Scientist: The target is an antibiotic biosynthesis monooxygenase from Pseudomonadota: MTRDASYYTILVEFDLKPGCRTAFMPLMLENARSSLSDEPGCLVFDVLSRADDEERVVLYEVYRDKSAFDAHLRAPHFLSFDAAIGDYVAAKRVIELSMESPPSAVTM

The starting design is a 65-residue minibinder: EFEYEFKDFRIIFLYDKDGNLYILVIDRNGYADIFEFDEEKAKKIFRKYLDEGYSYEEVIKAFRQ

Predicted structure:
Amino acid sequence: MTRDASYYTILVEFDLKPGCRTAFMPLMLENARSSLSDEPGCLVFDVLSRADDEERVVLYEVYRDKSAFDAHLRAPHFLSFDAAIGDYVAAKRVIELSMESPPSAVTM
Amino acid sequence: EFEYEFKDFRIIFLYDKDGNLYILVIDRNGYADIFEFDEEKAKKIFRKYLDEGYSYEEVIKAFRQ
């Protein structure tokens, strides 16, 4: 494949337990900051809220490749975050994706 | 190149390994909507709004049905 940097994209959705956003968000924002600061392979880490429910937090993450994502999963800041959030999270869904051009009928 | 940026929002096209299309729409305030569509429906919606600035609400309404 001529695109050696086949980006590895993750959408993560957290359903938070009622009232837990205030406790969850500082942890999530620190994990996002550390990922961008400390991981050369983490290119995008957007922390978003679902428009229809602020108790649903969405992560849009882009890594240089799968290996960079694997390194993220082993990073101390991720492990600390992951260990800390269990009491705030009702459900978590991870969708592994690739970023592509818009449909062919669409131009800039 | 892999996303479109408009005055008030971004649209990002994402595919899983099975070819299912996810469309992520992100407004300027960090709110997101995620839609699952077949590619032909997405083309029709996007083509309809391509030439002019269109509002976040119009895009969301179109993608929600």

Where do they meet?

Colleague: Along target strands bearing Leu11, Leu48 and Tyr60, and the tail from Leu97 onward. All structures and binding changes here are computed, not measured.

Scientist: Binder Leu14 touches target Thr9, Leu11, Tyr60, Leu97 and Met99. What is the expected effect of L14I?

Colleague: It is expected to diminish binding. No reliable bound structure emerges; branching nearer the backbone may spoil the fit in this largely hydrophobic pocket.

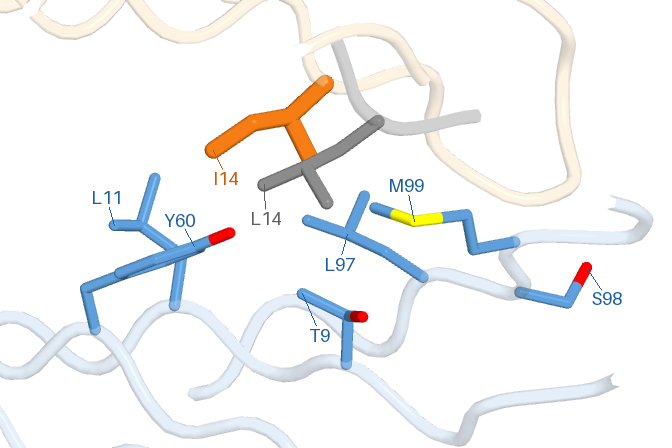
L14I near target Leu11, Tyr60 and Leu97, with the old side chain gray, the new orange and target residues blue. Dashes in these pictures mark polar contacts in a single prediction; the text counts only contacts that most of the models share.

Scientist: Binder Asp33 grazes target Arg50 and Ala51, while Glu39 has no steady partner. Does D33L/E39V bind more tightly?

Colleague: No, about as tightly, by prediction. Leu33 meets target Ala51 and Asp52, and Val39 meets Pro103, apparently adding little. The starting design stays.

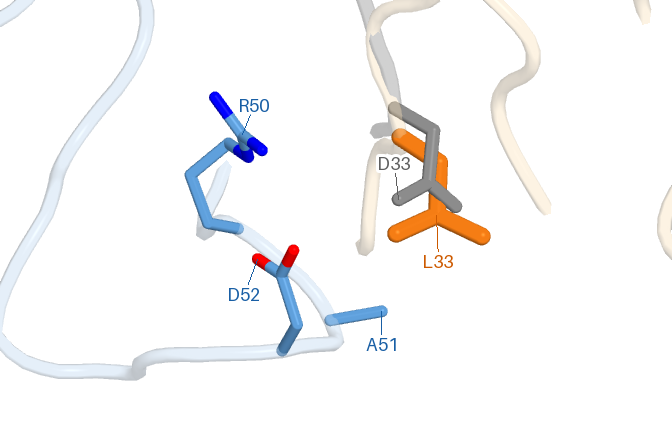
D33L beside target Arg50, Ala51 and Asp52.

Scientist: Binder Tyr15 pairs backbones with target Ser98 and lies against Glu100. Would Y15R/E39R make a stronger or weaker candidate?

Colleague: Stronger, the prediction suggests, so it becomes the current lead. The binder shifts, and Arg15 keeps the pairing while adding a salt bridge to target Glu100. Arg39 has no steady contact. Positive charge probably suits this acidic spot, though either mutation could contribute.

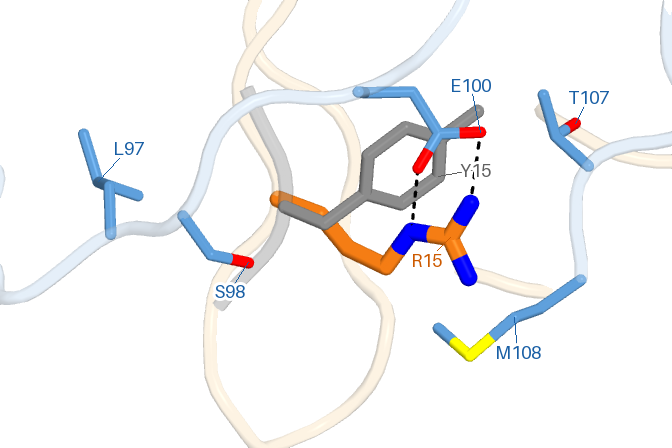
Y15R near target Ser98 and Glu100.

Scientist: Binder Phe13 pairs backbones with target Glu100 and touches Pro102; binder Leu50 touches Pro103 and Val106. Is F13Q/L50K worth keeping?

Colleague: No, predicted binding declines, and the binder's placement becomes uncertain. Polar side chains probably cover the tail's prolines and valine poorly.

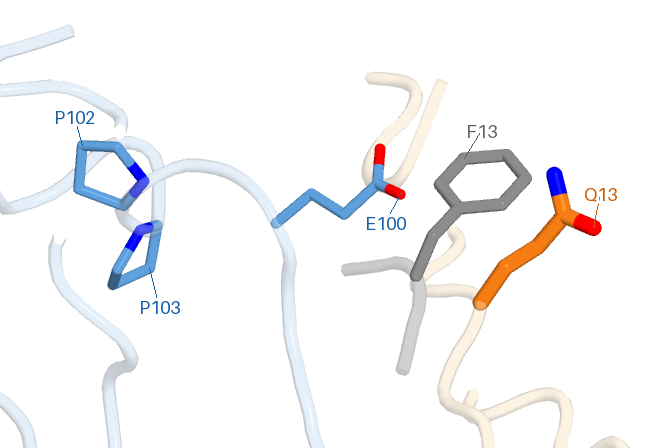
F13Q near target Glu100, Pro102 and Pro103.

Scientist: Binder Gly30 and Ala32 pair backbones with target Ser49, and Ala32 also contacts Leu48 and Ala51. Is G30N/A32V a stronger binder?

Colleague: Yes, it is modelled as stronger, and both mutations are kept. The pairing survives, Asn30 reaches target Leu48, and Val32 adds Val58. The larger side chains plausibly fill spare room.

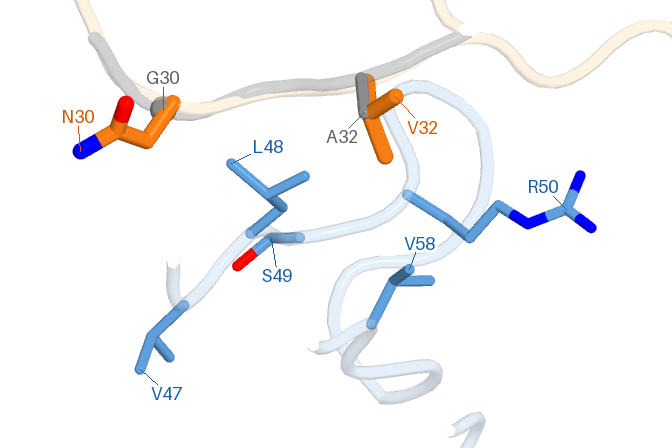
G30N/A32V near target Leu48, Ser49 and Val58.

Scientist: Binder Arg15 has its salt bridge, and Asp16 brushes target Glu96 and Leu97. Which way does R15Q/D16W move binding?

Colleague: Sharply downward, in the prediction. Trp16 rests on target Ile95 and Leu97, but the salt bridge disappears and the binder shifts, losing other tail contacts. Lost charge, added bulk or both could be responsible.

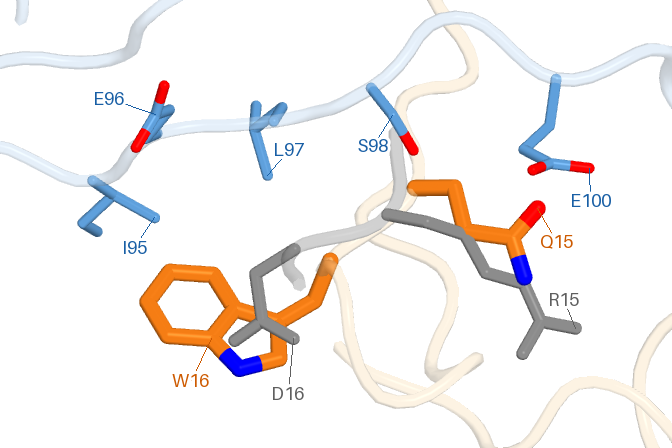
R15Q/D16W near target Ile95, Leu97 and Glu100.

Scientist: Binder Tyr22 lies on target Ile95 and Leu97, while Lys43 now has no steady partner. What should Y22I/K43Y do?

Colleague: It is expected to enhance binding, and becomes the current lead. Ile22 only grazes target Leu97, but Tyr43 lies against Pro103 and hydrogen-bonds to Glu100 and the Ser101 backbone. Its ring and hydroxyl may both suit the tail. Binder Phe2 also gains contacts.

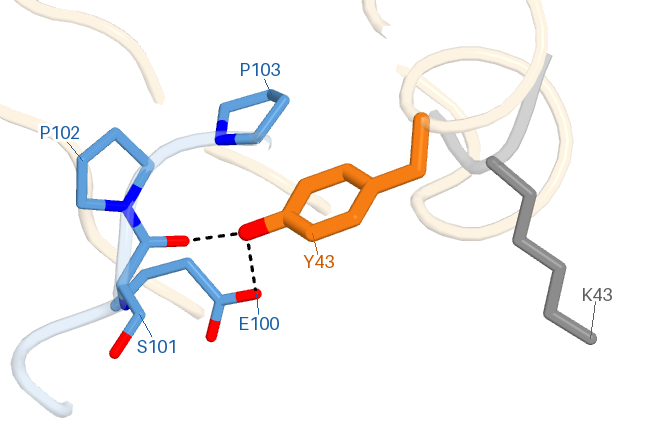
K43Y near target Glu100, Ser101 and Pro103, with the old binder overlaid on the new pose.

Scientist: Binder Leu24 touches target Tyr60, and Ile26 touches Leu48. Does L24M/I26V bind more tightly?

Colleague: No, just as tightly, as modelled, so neither is kept. Both contacts persist and Met24 adds target Leu11, while binder Val32 loses Val58. This patch seems tolerant of modest hydrophobic swaps.

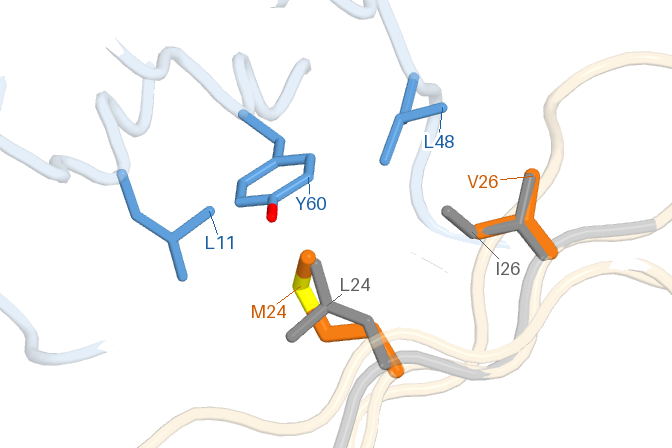
L24M/I26V near target Leu11, Leu48 and Tyr60.

Scientist: Binder Glu1 skims target Met99, and Ile12 rests on Tyr60. Is E1I/I12T stronger or weaker?

Colleague: Neither; it is predicted to be equivalent and is set aside. Ile1 still skims target Met99. Thr12 touches and hydrogen-bonds to Tyr60, perhaps offsetting its smaller nonpolar surface.

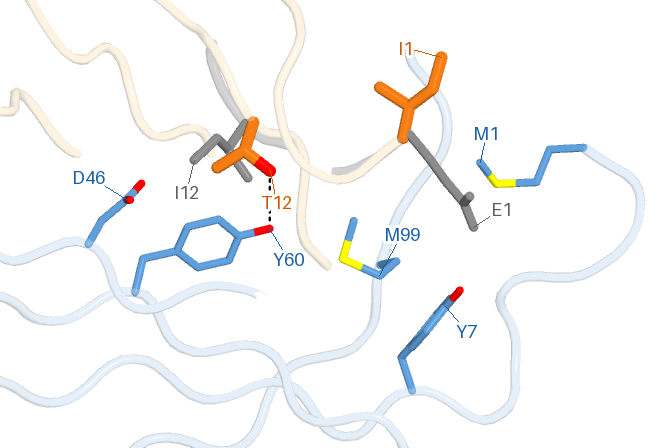
E1I/I12T near target Tyr60 and Met99.

Scientist: Binder Glu1 and Asp33 only brush target Met99 and Ala51, respectively. Is E1F/D33M worth adopting?

Colleague: Not especially; computed binding barely changes. Phe1 finds target Tyr7 and Met33 settles on Ala51, while contacts elsewhere come and go. Both positions seem peripheral.

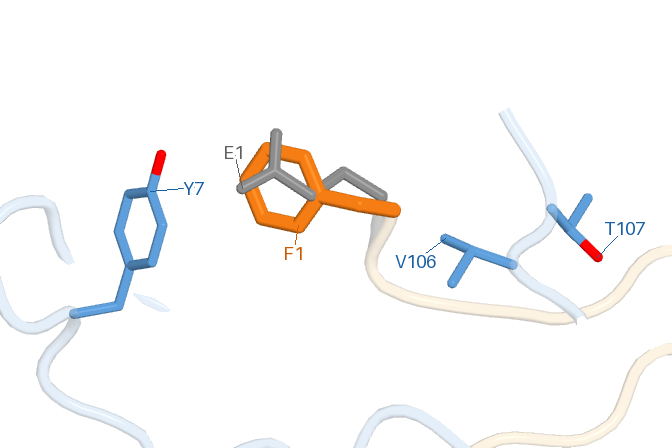
E1F near target Tyr7, Val106 and Thr107.

Scientist: Binder Phe13 now covers target Glu100, Pro102 and Pro103, and Ile26 touches Leu48. Is F13L/I26M stronger than the current lead?

Colleague: No, it is predicted to be weaker. Met26 retains target Leu48, but Leu13 loses Pro103, and binder Phe2 sheds contacts. Both variants replacing Phe13 decline, suggesting its ring matters, though neither isolates it.

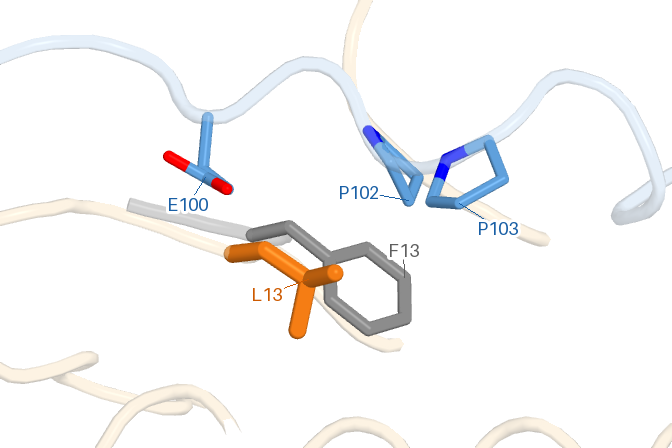
F13L near target Glu100, Pro102 and Pro103.

Scientist: Binder Ile22 grazes target Leu97, and Tyr43 engages Glu100, Ser101 and Pro103. Which direction does I22F/Y43V take?

Colleague: Downward: modelled binding deteriorates. Phe22 sits on target Leu97, but Val43 touches only Met108. Losing tyrosine's hydrogen bonds and proline contact is the likely cost.

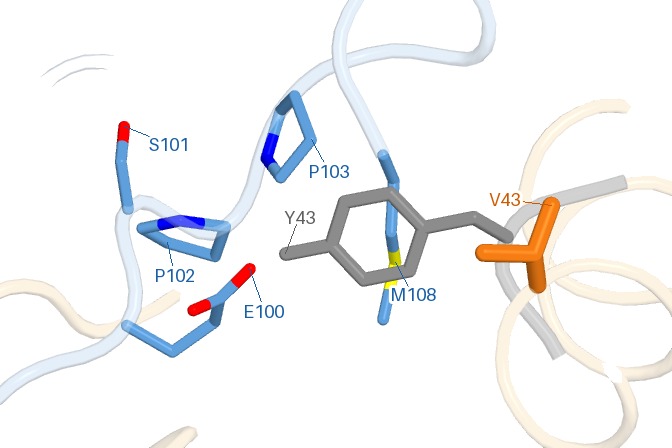
Y43V near target Glu100, Pro103 and Met108.

Scientist: What is expected of E1S, at the binder residue skimming target Met99?

Colleague: No appreciable effect on predicted binding, so Glu1 stays. Serine makes the same glancing contact, consistent with an undemanding chain end.

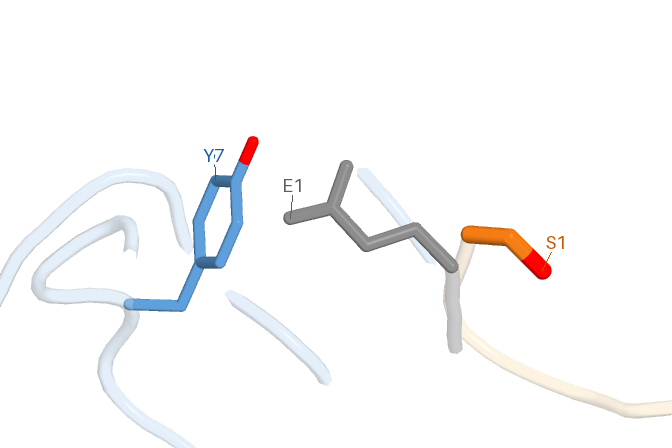
E1S near target Tyr7.

Scientist: Binder Ile12 touches target Tyr60, and binder Phe46 touches Pro103. Does I12Y/F46S bind more tightly?

Colleague: No, less tightly, by prediction. Tyr12 keeps target Tyr60 and hydrogen-bonds to Asp46, but Ser46 leaves Pro103 and merely brushes Glu100. Removing a ring from the tail may hurt, as may crowding at position 12.

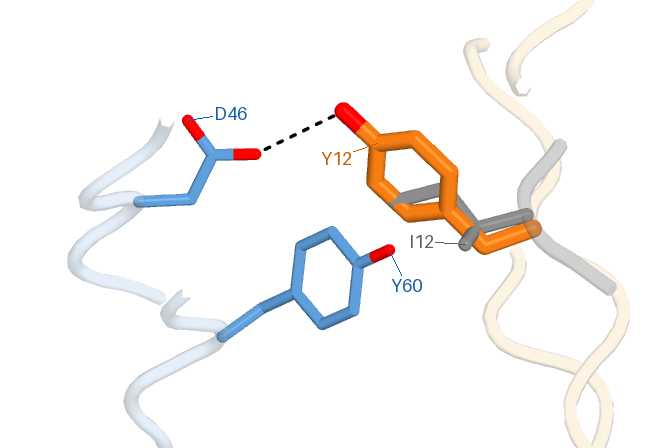
I12Y near target Asp46 and Tyr60.

Scientist: Binder Phe2 contacts target Tyr7, Leu43, Val44, Val62 and Met99, with a backbone hydrogen bond to Tyr60. Is F2N a stronger or weaker candidate?

Colleague: Stronger, the prediction indicates, making it the current lead. Asn2 hydrogen-bonds to target Tyr60 and keeps only Met99 among the rest. Binder Tyr43 and Phe46 gain target Pro102, and binder Glu3 no longer sits near the like-charged Asp46. The smaller residue may let the binder settle better overall.

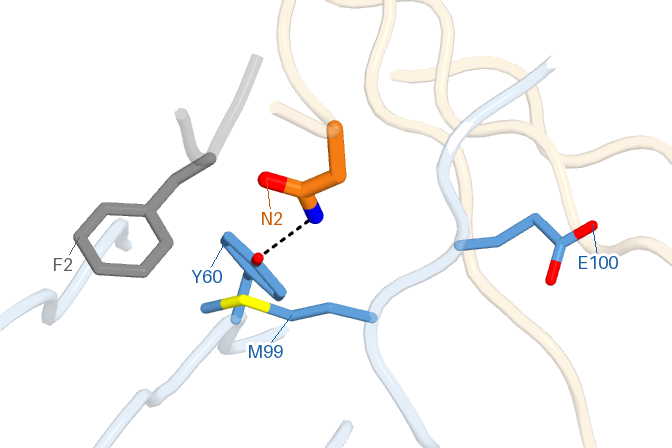
F2N near target Tyr60 and Met99, with the old binder overlaid on the new pose.

Scientist: Binder Lys44 makes no steady target contact. Is K44R worth keeping?

Colleague: No, predicted binding declines. Arg44 has no steady partner either, yet binder Arg39, Tyr43 and Tyr56 lose tail contacts. Why is unclear.

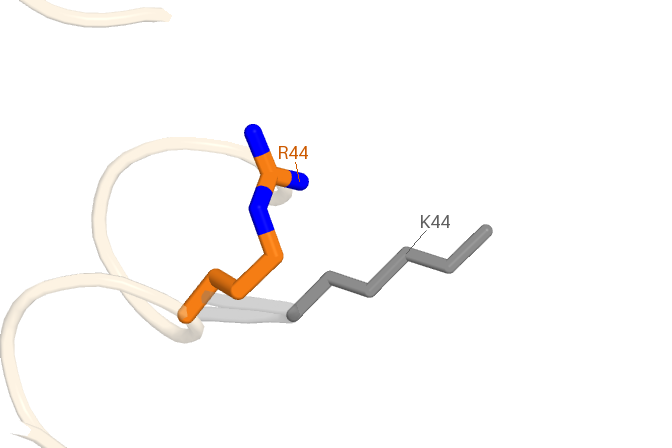
K44R, with no target residue close enough to draw.

Scientist: Which design is best overall?

Colleague: The one carrying F2N/Y15R/Y22I/G30N/A32V/E39R/K43Y, predicted to bind far better than the start: ENEYEFKDFRIIFLRDKDGNLIILVIDRNNYVDIFEFDREKAYKIFRKYLDEGYSYEEVIKAFRQ

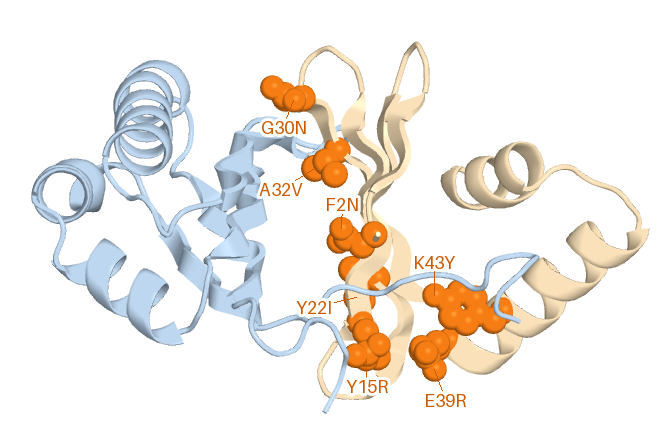
The final complex, target pale blue and binder pale orange, with side chains differing from the start as orange spheres.

Scientist: What does this target want from a binder?

Colleague: The predictions favor backbone pairing on two sides: binder positions 13 and 15 with target Glu100 and Ser98, and positions 30 and 32 with Ser49 and Ala51. Between them, they favor binder Leu14 against target Tyr60 and Leu97, and moderate hydrophobic side chains at 24, 26 and 32 over Leu11, Leu48 and Val58.

At the tail, they favor binder Arg15 and Arg39, which both end up salt-bridged to target Glu100, and the aromatic Phe13, Tyr43 and Phe46 against its prolines. At binder position 2, asparagine beats phenylalanine despite touching less.

They argue against isoleucine at 14, arginine at 44, and variants that strip those rings or the charge at 15. Extra hydrophobic contact at binder positions 1 and 33 brings no evident gain.